A nanobody against a DUF2007 domain-containing protein

The starting design is a 126-residue nanobody that sits across the helices and an exposed strand of a DUF2007 domain-containing protein from Actinomycetes. Every structure and binding outcome here is computed, and none is measured.

Target: MDVVSVAVVNSRTEADLIAGLLRSHGLKVGVSADDAGGQEPQLQLQGVHVLVAATDEAVARRILAQP

Starting design: EVQLVESGGGLVQPGGSLRLSCAASGFTDDNYWDYWVRQAPGKGLEWVATISSKTGNTYYVDSVKGRFTISRDNAKKSLYLQMNSLRAEDTAVYYCARLSGITPINGIFLVKNYYRGQGTLVTVSS

Modelled complex:
Amino acid sequence: MDVVSVAVVNSRTEADLIAGLLRSHGLKVGVSADDAGGQEPQLQLQGVHVLVAATDEAVARRILAQP
Amino acid sequence: EVQLVESGGGLVQPGGSLRLSCAASGFTDDNYWDYWVRQAPGKGLEWVATISSKTGNTYYVDSVKGRFTISRDNAKKSLYLQMNSLRAEDTAVYYCARLSGITPINGIFLVKNYYRGQGTLVTVSS
């Protein structure tokens, strides 16, 4: 499973808002409370991560760069 | 003091319409996303709609597309949600929210600020 973090927020609620925006563009989006965060302890220690497939990283970053 | 205040909720029959308002005050950031989110009884918060502060582009969860319209009046510093063709499953407390303080660090966006109002109840029932 090749996922990358594109955003870090303070709570699951905030992560879900970002995930909704990204999903509206057709992306598959995970939040670090998923099992992927369990394999990367540093992700959980730095906040709640919004994860996308590695192949979607560039698109996700472009969407998030344009508030 | 930053503040988001929702209004316009109420009781409406299925198929009816409501317009929610959210008054924003005290904010200084020019770059943000405004949201409508909702929480149905016994469930978590659900993203409903988003509008970009910079572009004005709008985005919706599939279950409300074609029925709900998010909009913003910058002069009045107000966010709106026009809800048409309401269904029983739209019953929820509706909140406006703002995400701001968005900083890219090594390709990861750090979002520092989250604001949410007190909510306004929408009940869709016969």
């Amino acid at each position: 499973m090749d996922v990358v973090s594109v955003a870090v927020v303070n709570s699951r609620t905030e992560a879900d808002l970002i995930a909704g925006l990204l999903r509206s563009h057709g992306l598959k989006v995970g939040v670090s409370a998923d099992d992927a965060g369990g394999q990367e302890p540093q992700l959980q220690l730095q906040g709640v991560h919004v994860l996308v497939a590695a192949t979607d990283e560039a698109v996700a970053r472009r969407i998030l760069a344009q508030p | 003091e930053v503040q988001l205040v929702e209004s316009g909720g109420g009781l409406v029959q299925p198929g009816g319409s409501l317009r929610l308002s959210c008054a924003a005050s005290g904010f200084t950031d020019d770059n943000y996303w405004d949201y409508w989110v909702r929480q149905a009884p016994g469930k978590g918060l659900e993203w409903v709609a988003t509008i970009s502060s910079k572009t004005g582009n709008t985005y919706y969860v599939d279950s409300v597309k074609g029925r709900f319209t998010i909009s913003r009046d910058n002069a009045k510093k107000s966010l709106y949600l026009q809800m048409n063709s309401l269904r029983a499953e739209d019953t929820a407390v509706y909140y406006c929210a703002r995400l701001s303080g968005i900083t890219p660090i090594n390709g990861i966006f750090l979002v520092k600020n989250y604001y949410r109002g007190q909510g306004t109840l929408v009940t869709v029932s016969s």

Numbering is sequential along each chain, not by an antibody scheme. In the binder's CDR3 loop, Phe109 and Val111 make backbone hydrogen bonds to the target strand carrying Val6 and Val8. Binder Tyr35, Trp47, Tyr59, Leu99 and Tyr114 line the target helix from Thr13 to His25. Binder Trp33 spans target Leu21, Leu64 and Pro67, and CDR2 hydrogen-bonds to that final proline. Each variant is made from, and compared with, the best design so far, called the incumbent.

1. The Gly107Phe/Tyr114His variant is predicted to bind far more weakly than the incumbent. Binder Gly107 only grazes target Val6 and Arg61, while Tyr114 rests against target Thr13, Glu14 and Leu17. The variant cannot be placed reliably, so neither the added bulk at 107 nor the smaller ring at 114 can be singled out.

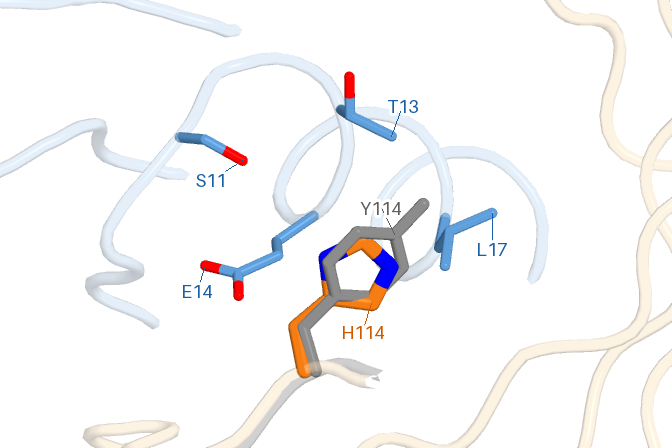
Tyr114His, with the old side chain gray, the new one orange, and target Ser11, Thr13, Glu14 and Leu17 blue. These views use one predicted model apiece and draw its polar contacts as dashes; some don't hold up in repeat predictions, and the text doesn't count them.

2. With Ser52Thr, predicted affinity stays about level with the incumbent, which remains in place. Serine hydrogen-bonds to the backbone of target Pro67, whereas threonine simply leans on that residue, and binder Ile102 loses touch with it. In this setting the exchange appears roughly even.

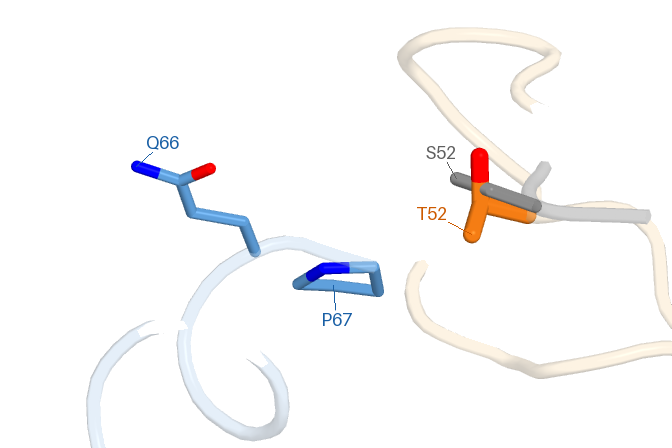
Ser52Thr beside target Gln66 and Pro67.

3. Carrying Leu110Gln, the binder is predicted to bind better and becomes the incumbent. Both side chains touch target Val8. Binder Leu45 gains target Thr13, but binder Leu99 and Ile102 lose contacts and Val111 loses its backbone bond. These shifts do not readily explain the gain.

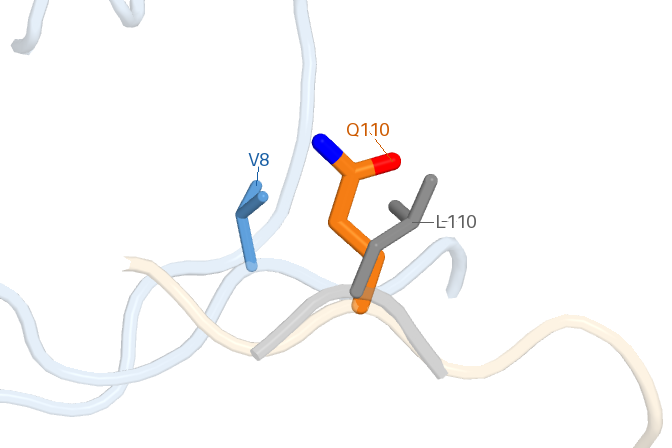
Leu110Gln beside target Val8.

4. With Tyr35Ile, the design likely ranks far below the incumbent as a binder. Tyrosine lies against target Leu17 and hydrogen-bonds to its backbone, while isoleucine hardly reaches it. The shorter side chain probably leaves a gap, which a new contact between binder Ile108 and target Leu45 does not offset.

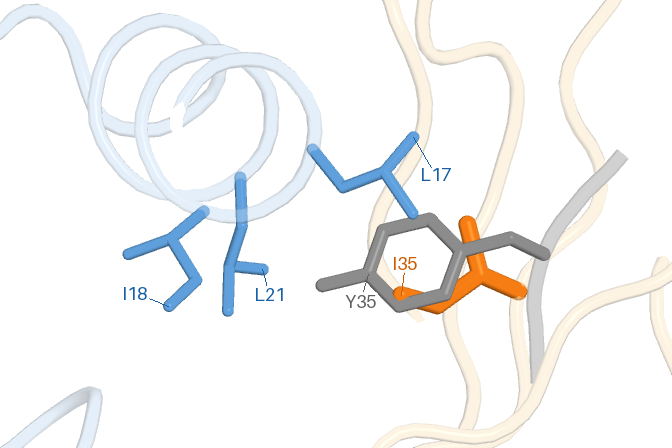
Tyr35Ile with target Leu17, Ile18 and Leu21.

5. Against the incumbent, Phe109Leu/Tyr114Phe is modelled to bind more weakly. Leu109 keeps the strand hydrogen bonds but loses target Arg61 and Ala65, and Phe114, lacking the hydroxyl, loses target Thr13. Binder Tyr35 also gives up its hydrogen bond as CDR2 gains others. Either substitution could be responsible.

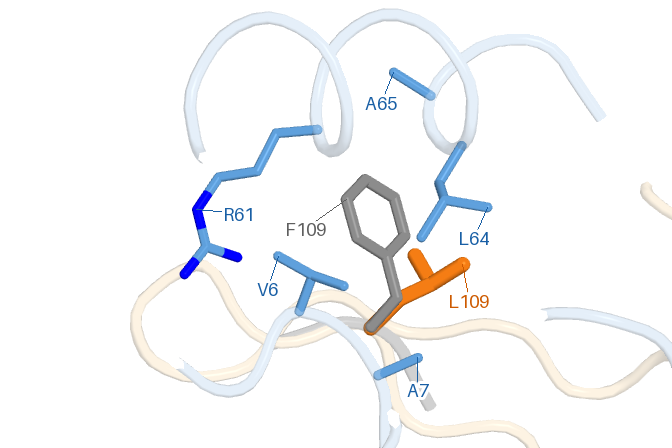
Phe109Leu among target Val6, Ala7, Arg61, Leu64 and Ala65.

6. Ile108Tyr diminishes predicted affinity relative to the incumbent. Isoleucine covers target Ala7 and Val8, while tyrosine keeps Val8 and trades Ala7 for Ser5. A compact, branched side chain may fit this strand better than a long ring does.

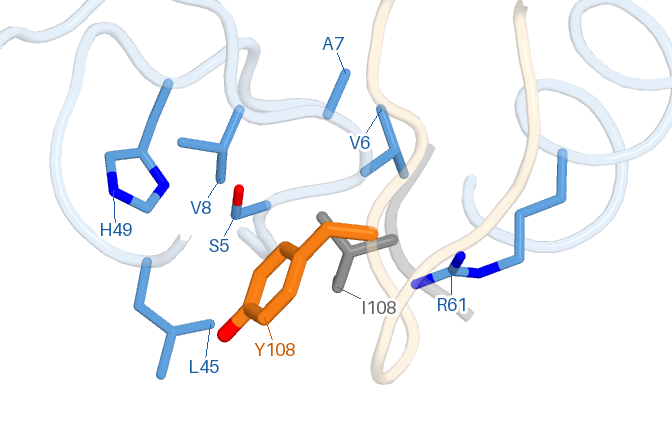
Ile108Tyr along target Ser5, Val6, Ala7 and Val8.

7. Carrying Phe109His/Gln110Met, the binder is expected to bind far worse than the incumbent. Methionine touches target Val8 as glutamine does. Histidine keeps the backbone bonds but loses target Arg61 and Ala65. A polar ring may be poorly suited to target Ala7 and Leu64, though removing the favorable Gln110 could also contribute.

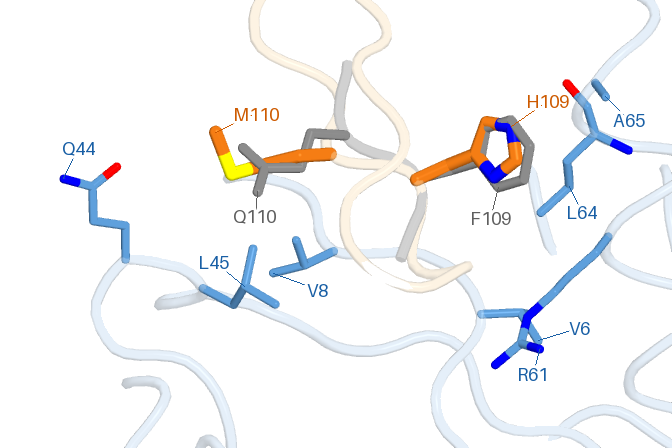
Phe109His/Gln110Met with target Val6, Val8, Arg61, Leu64 and Ala65.

8. With Phe109Leu alone, the binder likely ranks below the incumbent. Leucine again falls short of target Arg61 and Ala65. Despite new CDR2 hydrogen bonds, binder Tyr35 loses its bond to target Leu17, and binder Leu99 its contact there. In this pose, the ring's longer reach seems to matter.

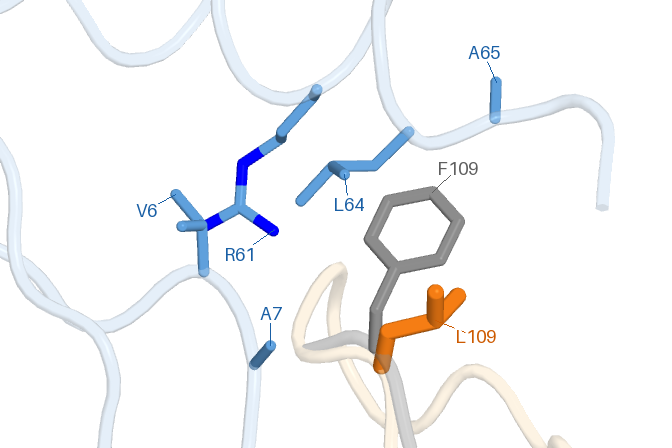
Phe109Leu facing target Ala7, Arg61, Leu64 and Ala65.

9. The Lys54Arg/Thr55Ser variant is predicted to bind more tightly than the incumbent and replaces it. Arg54 preserves the positive charge and the backbone bond to target Pro67. Ser55 now brushes that proline, and binder Ser52 settles against it. CDR2 may sit more snugly, but the credit belongs to the pair.

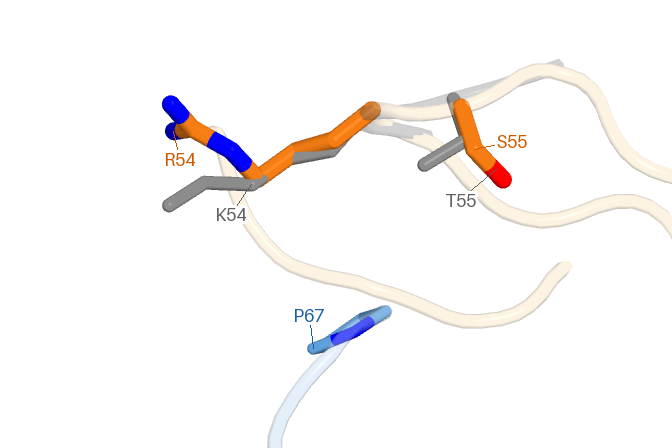
Lys54Arg/Thr55Ser beside target Pro67.

10. For Asn106Gly/Phe109Leu, computed affinity drops relative to the incumbent. Asn106 has no stable partner on the target, and glycine only skims target Arg61. Leu109 loses target Arg61 and Ala65, a plausible cost given variant 8, even though binder Ser52 and Ser55 gain hydrogen bonds to the backbone of target Gln66.

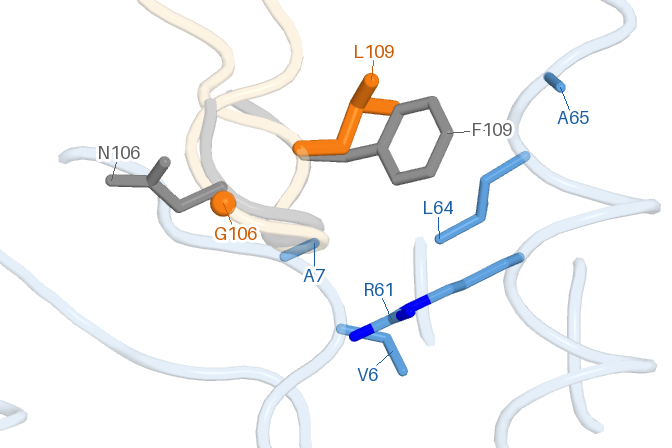
Asn106Gly/Phe109Leu with target Ala7, Arg61, Leu64 and Ala65.

11. Carrying Ser53Pro/Pro104Ile, the binder is predicted to bind better than the incumbent, and both substitutions go forward. Pro53 rests on target Pro67, which serine scarcely meets, and Ile104 reaches target Ala65 from a previously idle position. Binder Ser55 gains a backbone bond to target Pro67, binder Ser52 shifts to target Gln66, and binder Tyr35 loses its hydrogen bond. Added nonpolar contact from either substitution may explain the gain.

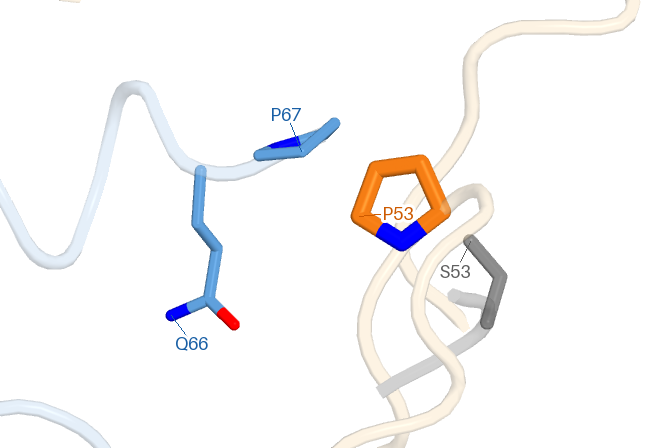
Ser53Pro beside target Gln66 and Pro67.

12. With Ser52Thr/Phe109Leu, the binder likely ranks below the new incumbent. Thr52 exchanges contact with target Gln66 for a hydrogen bond to the backbone of target Pro67, and binder Trp33 also leaves Gln66. The incumbent's Phe109 now touches target Ile18 instead of Arg61 and Ala65, and leucine loses that contact. This pair alone cannot apportion the cost.

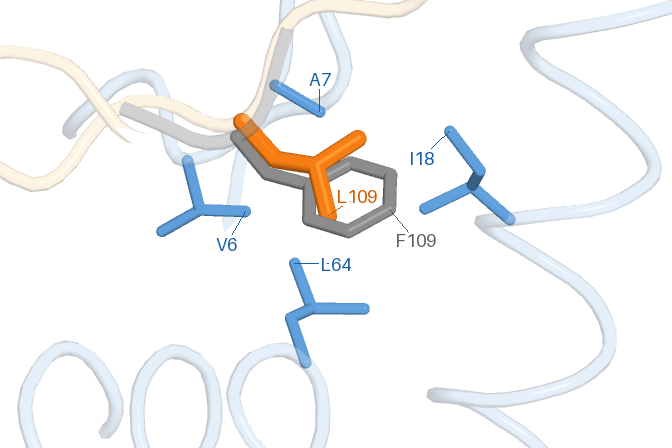
Phe109Leu among target Val6, Ala7, Ile18 and Leu64.

13. The Ser52Thr variant is modelled to bind far more weakly than the incumbent. Serine sits against target Gln66, but threonine only grazes it and Pro67, and binder Trp33 again loses Gln66. The extra methyl, tolerated in variant 2, may fit poorly in the remodelled CDR2.

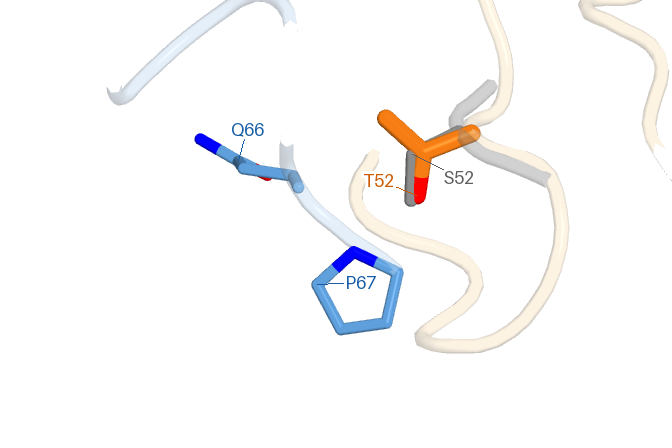
Ser52Thr with target Gln66 and Pro67.

14. Ser52Thr/Asn106Gly sharply diminishes predicted affinity versus the incumbent. Position 106 stays at the fringe of target Arg61 either way. Thr52 again makes only faint contact, binder Trp33 leaves target Gln66, and binder Ser55 loses its backbone bond to target Pro67. Variant 13 suggests that threonine is enough to explain the drop.

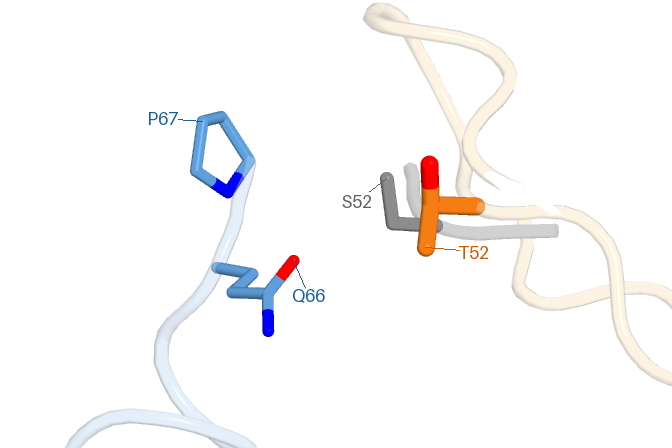
Ser52Thr near target Gln66 and Pro67.

15. Carrying Phe109Leu/Asn113Asp, the binder is expected to bind much like the incumbent, which stays. Neither residue at 113 steadily touches the target. Leu109 loses target Ile18 but keeps Ala7, Leu64 and both strand bonds. Leucine may cost less now that there is no contact with target Arg61 or Ala65 for it to lose, although Asp113 could compensate indirectly.

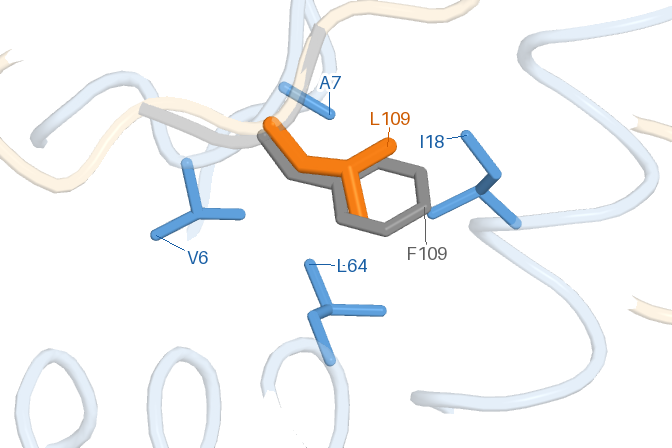
Phe109Leu with target Val6, Ala7, Ile18 and Leu64.

16. With Tyr35Leu, the binder likely ranks far below the incumbent. Tyr35 lies on target Leu17, whereas the variant yields no dependable pose to inspect. Since this incumbent already lacks the tyrosine's hydrogen bond, the ring's size and shape probably matter in themselves.

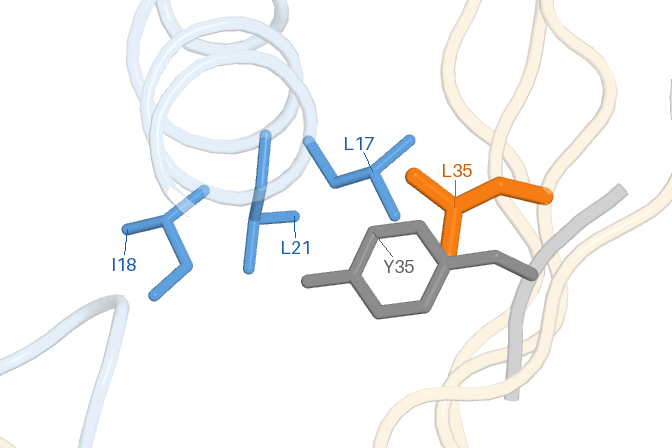
Tyr35Leu with target Leu17, Ile18 and Leu21.

17. The Asn106Gly/Phe109Leu variant and the incumbent are predicted to bind about equally, so the incumbent stays. Gly106 gives up a marginal touch on target Arg61, and Leu109 loses target Ile18 while holding the strand. The same pair is costly in variant 10, which suggests that its effect depends on how the surrounding loops sit.

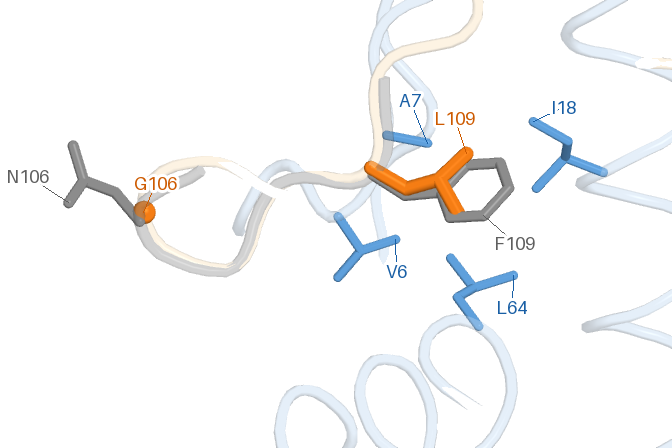
Asn106Gly/Phe109Leu with target Val6, Ala7, Ile18 and Leu64.

18. For Trp33Tyr, computed affinity falls far below the incumbent's. Tryptophan bridges two target helices through Leu21 and Leu64, and also meets target Gln66. Tyrosine's single ring may be too small for that span, but the variant's placement is too uncertain to confirm this.

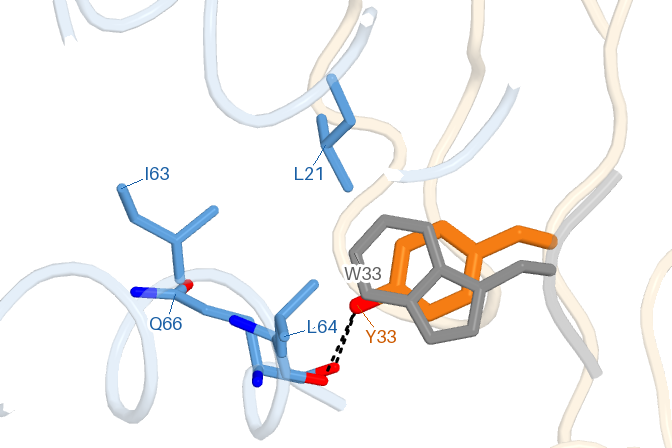
Trp33Tyr among target Leu21, Ile63, Leu64 and Gln66.

19. Carrying Tyr35Phe/Leu99Pro, the binder is predicted to bind far worse than the incumbent. Phe35 keeps target Leu17, but Pro99 loses leucine's contacts with target Glu14 and Ile18. Binder Ile104, Phe109 and Tyr114 each shed a contact as new backbone bonds form nearby. Proline may reshape CDR3, though the missing hydroxyl at 35 cannot be ruled out.

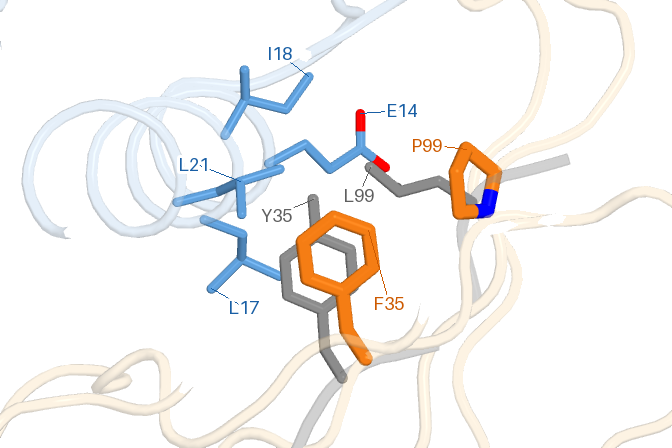
Tyr35Phe/Leu99Pro with target Glu14, Leu17, Ile18 and Leu21.

The best design overall is variant 11, which carries Ser53Pro/Lys54Arg/Thr55Ser/Pro104Ile/Leu110Gln. It is predicted to bind far better than the starting design, with a confidently modelled interface.

Final design: EVQLVESGGGLVQPGGSLRLSCAASGFTDDNYWDYWVRQAPGKGLEWVATISPRSGNTYYVDSVKGRFTISRDNAKKSLYLQMNSLRAEDTAVYYCARLSGITIINGIFQVKNYYRGQGTLVTVSS

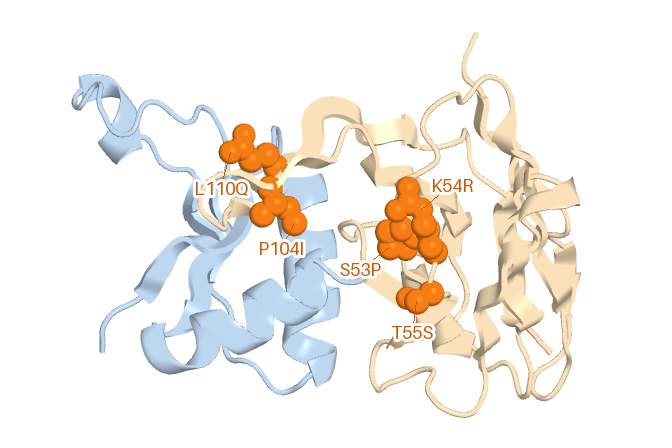
The whole final complex, with the target pale blue, the binder pale orange and the side chains that differ from the start as orange spheres.

On the target's helices, the predictions favor broad aromatic side chains: binder Trp33 across target Leu21 and Leu64, and Tyr35 on target Leu17. Binder Trp47, Tyr59, Leu99 and Tyr114 extend that surface, though none is varied alone. Along the target strand, they favor backbone pairing with Val6 and Val8, supported by a branched Ile108, a nonpolar residue at 109 and a polar Gln110 in the binder. Phenylalanine is the safest choice at 109, with leucine matching it only in some pairings on the final design. Around target Ala65, Gln66 and Pro67, they favor a small Ser52 followed by Pro53, Arg54 and Ser55, together with a nonpolar Ile104.

The predictions argue against a smaller ring at binder position 33, aliphatic side chains at 35, tyrosine at 108, and threonine at 52 in the final CDR2. Phenylalanine at 107, histidine at 109 or 114, and proline at 99 also look risky, although each appears only alongside another substitution.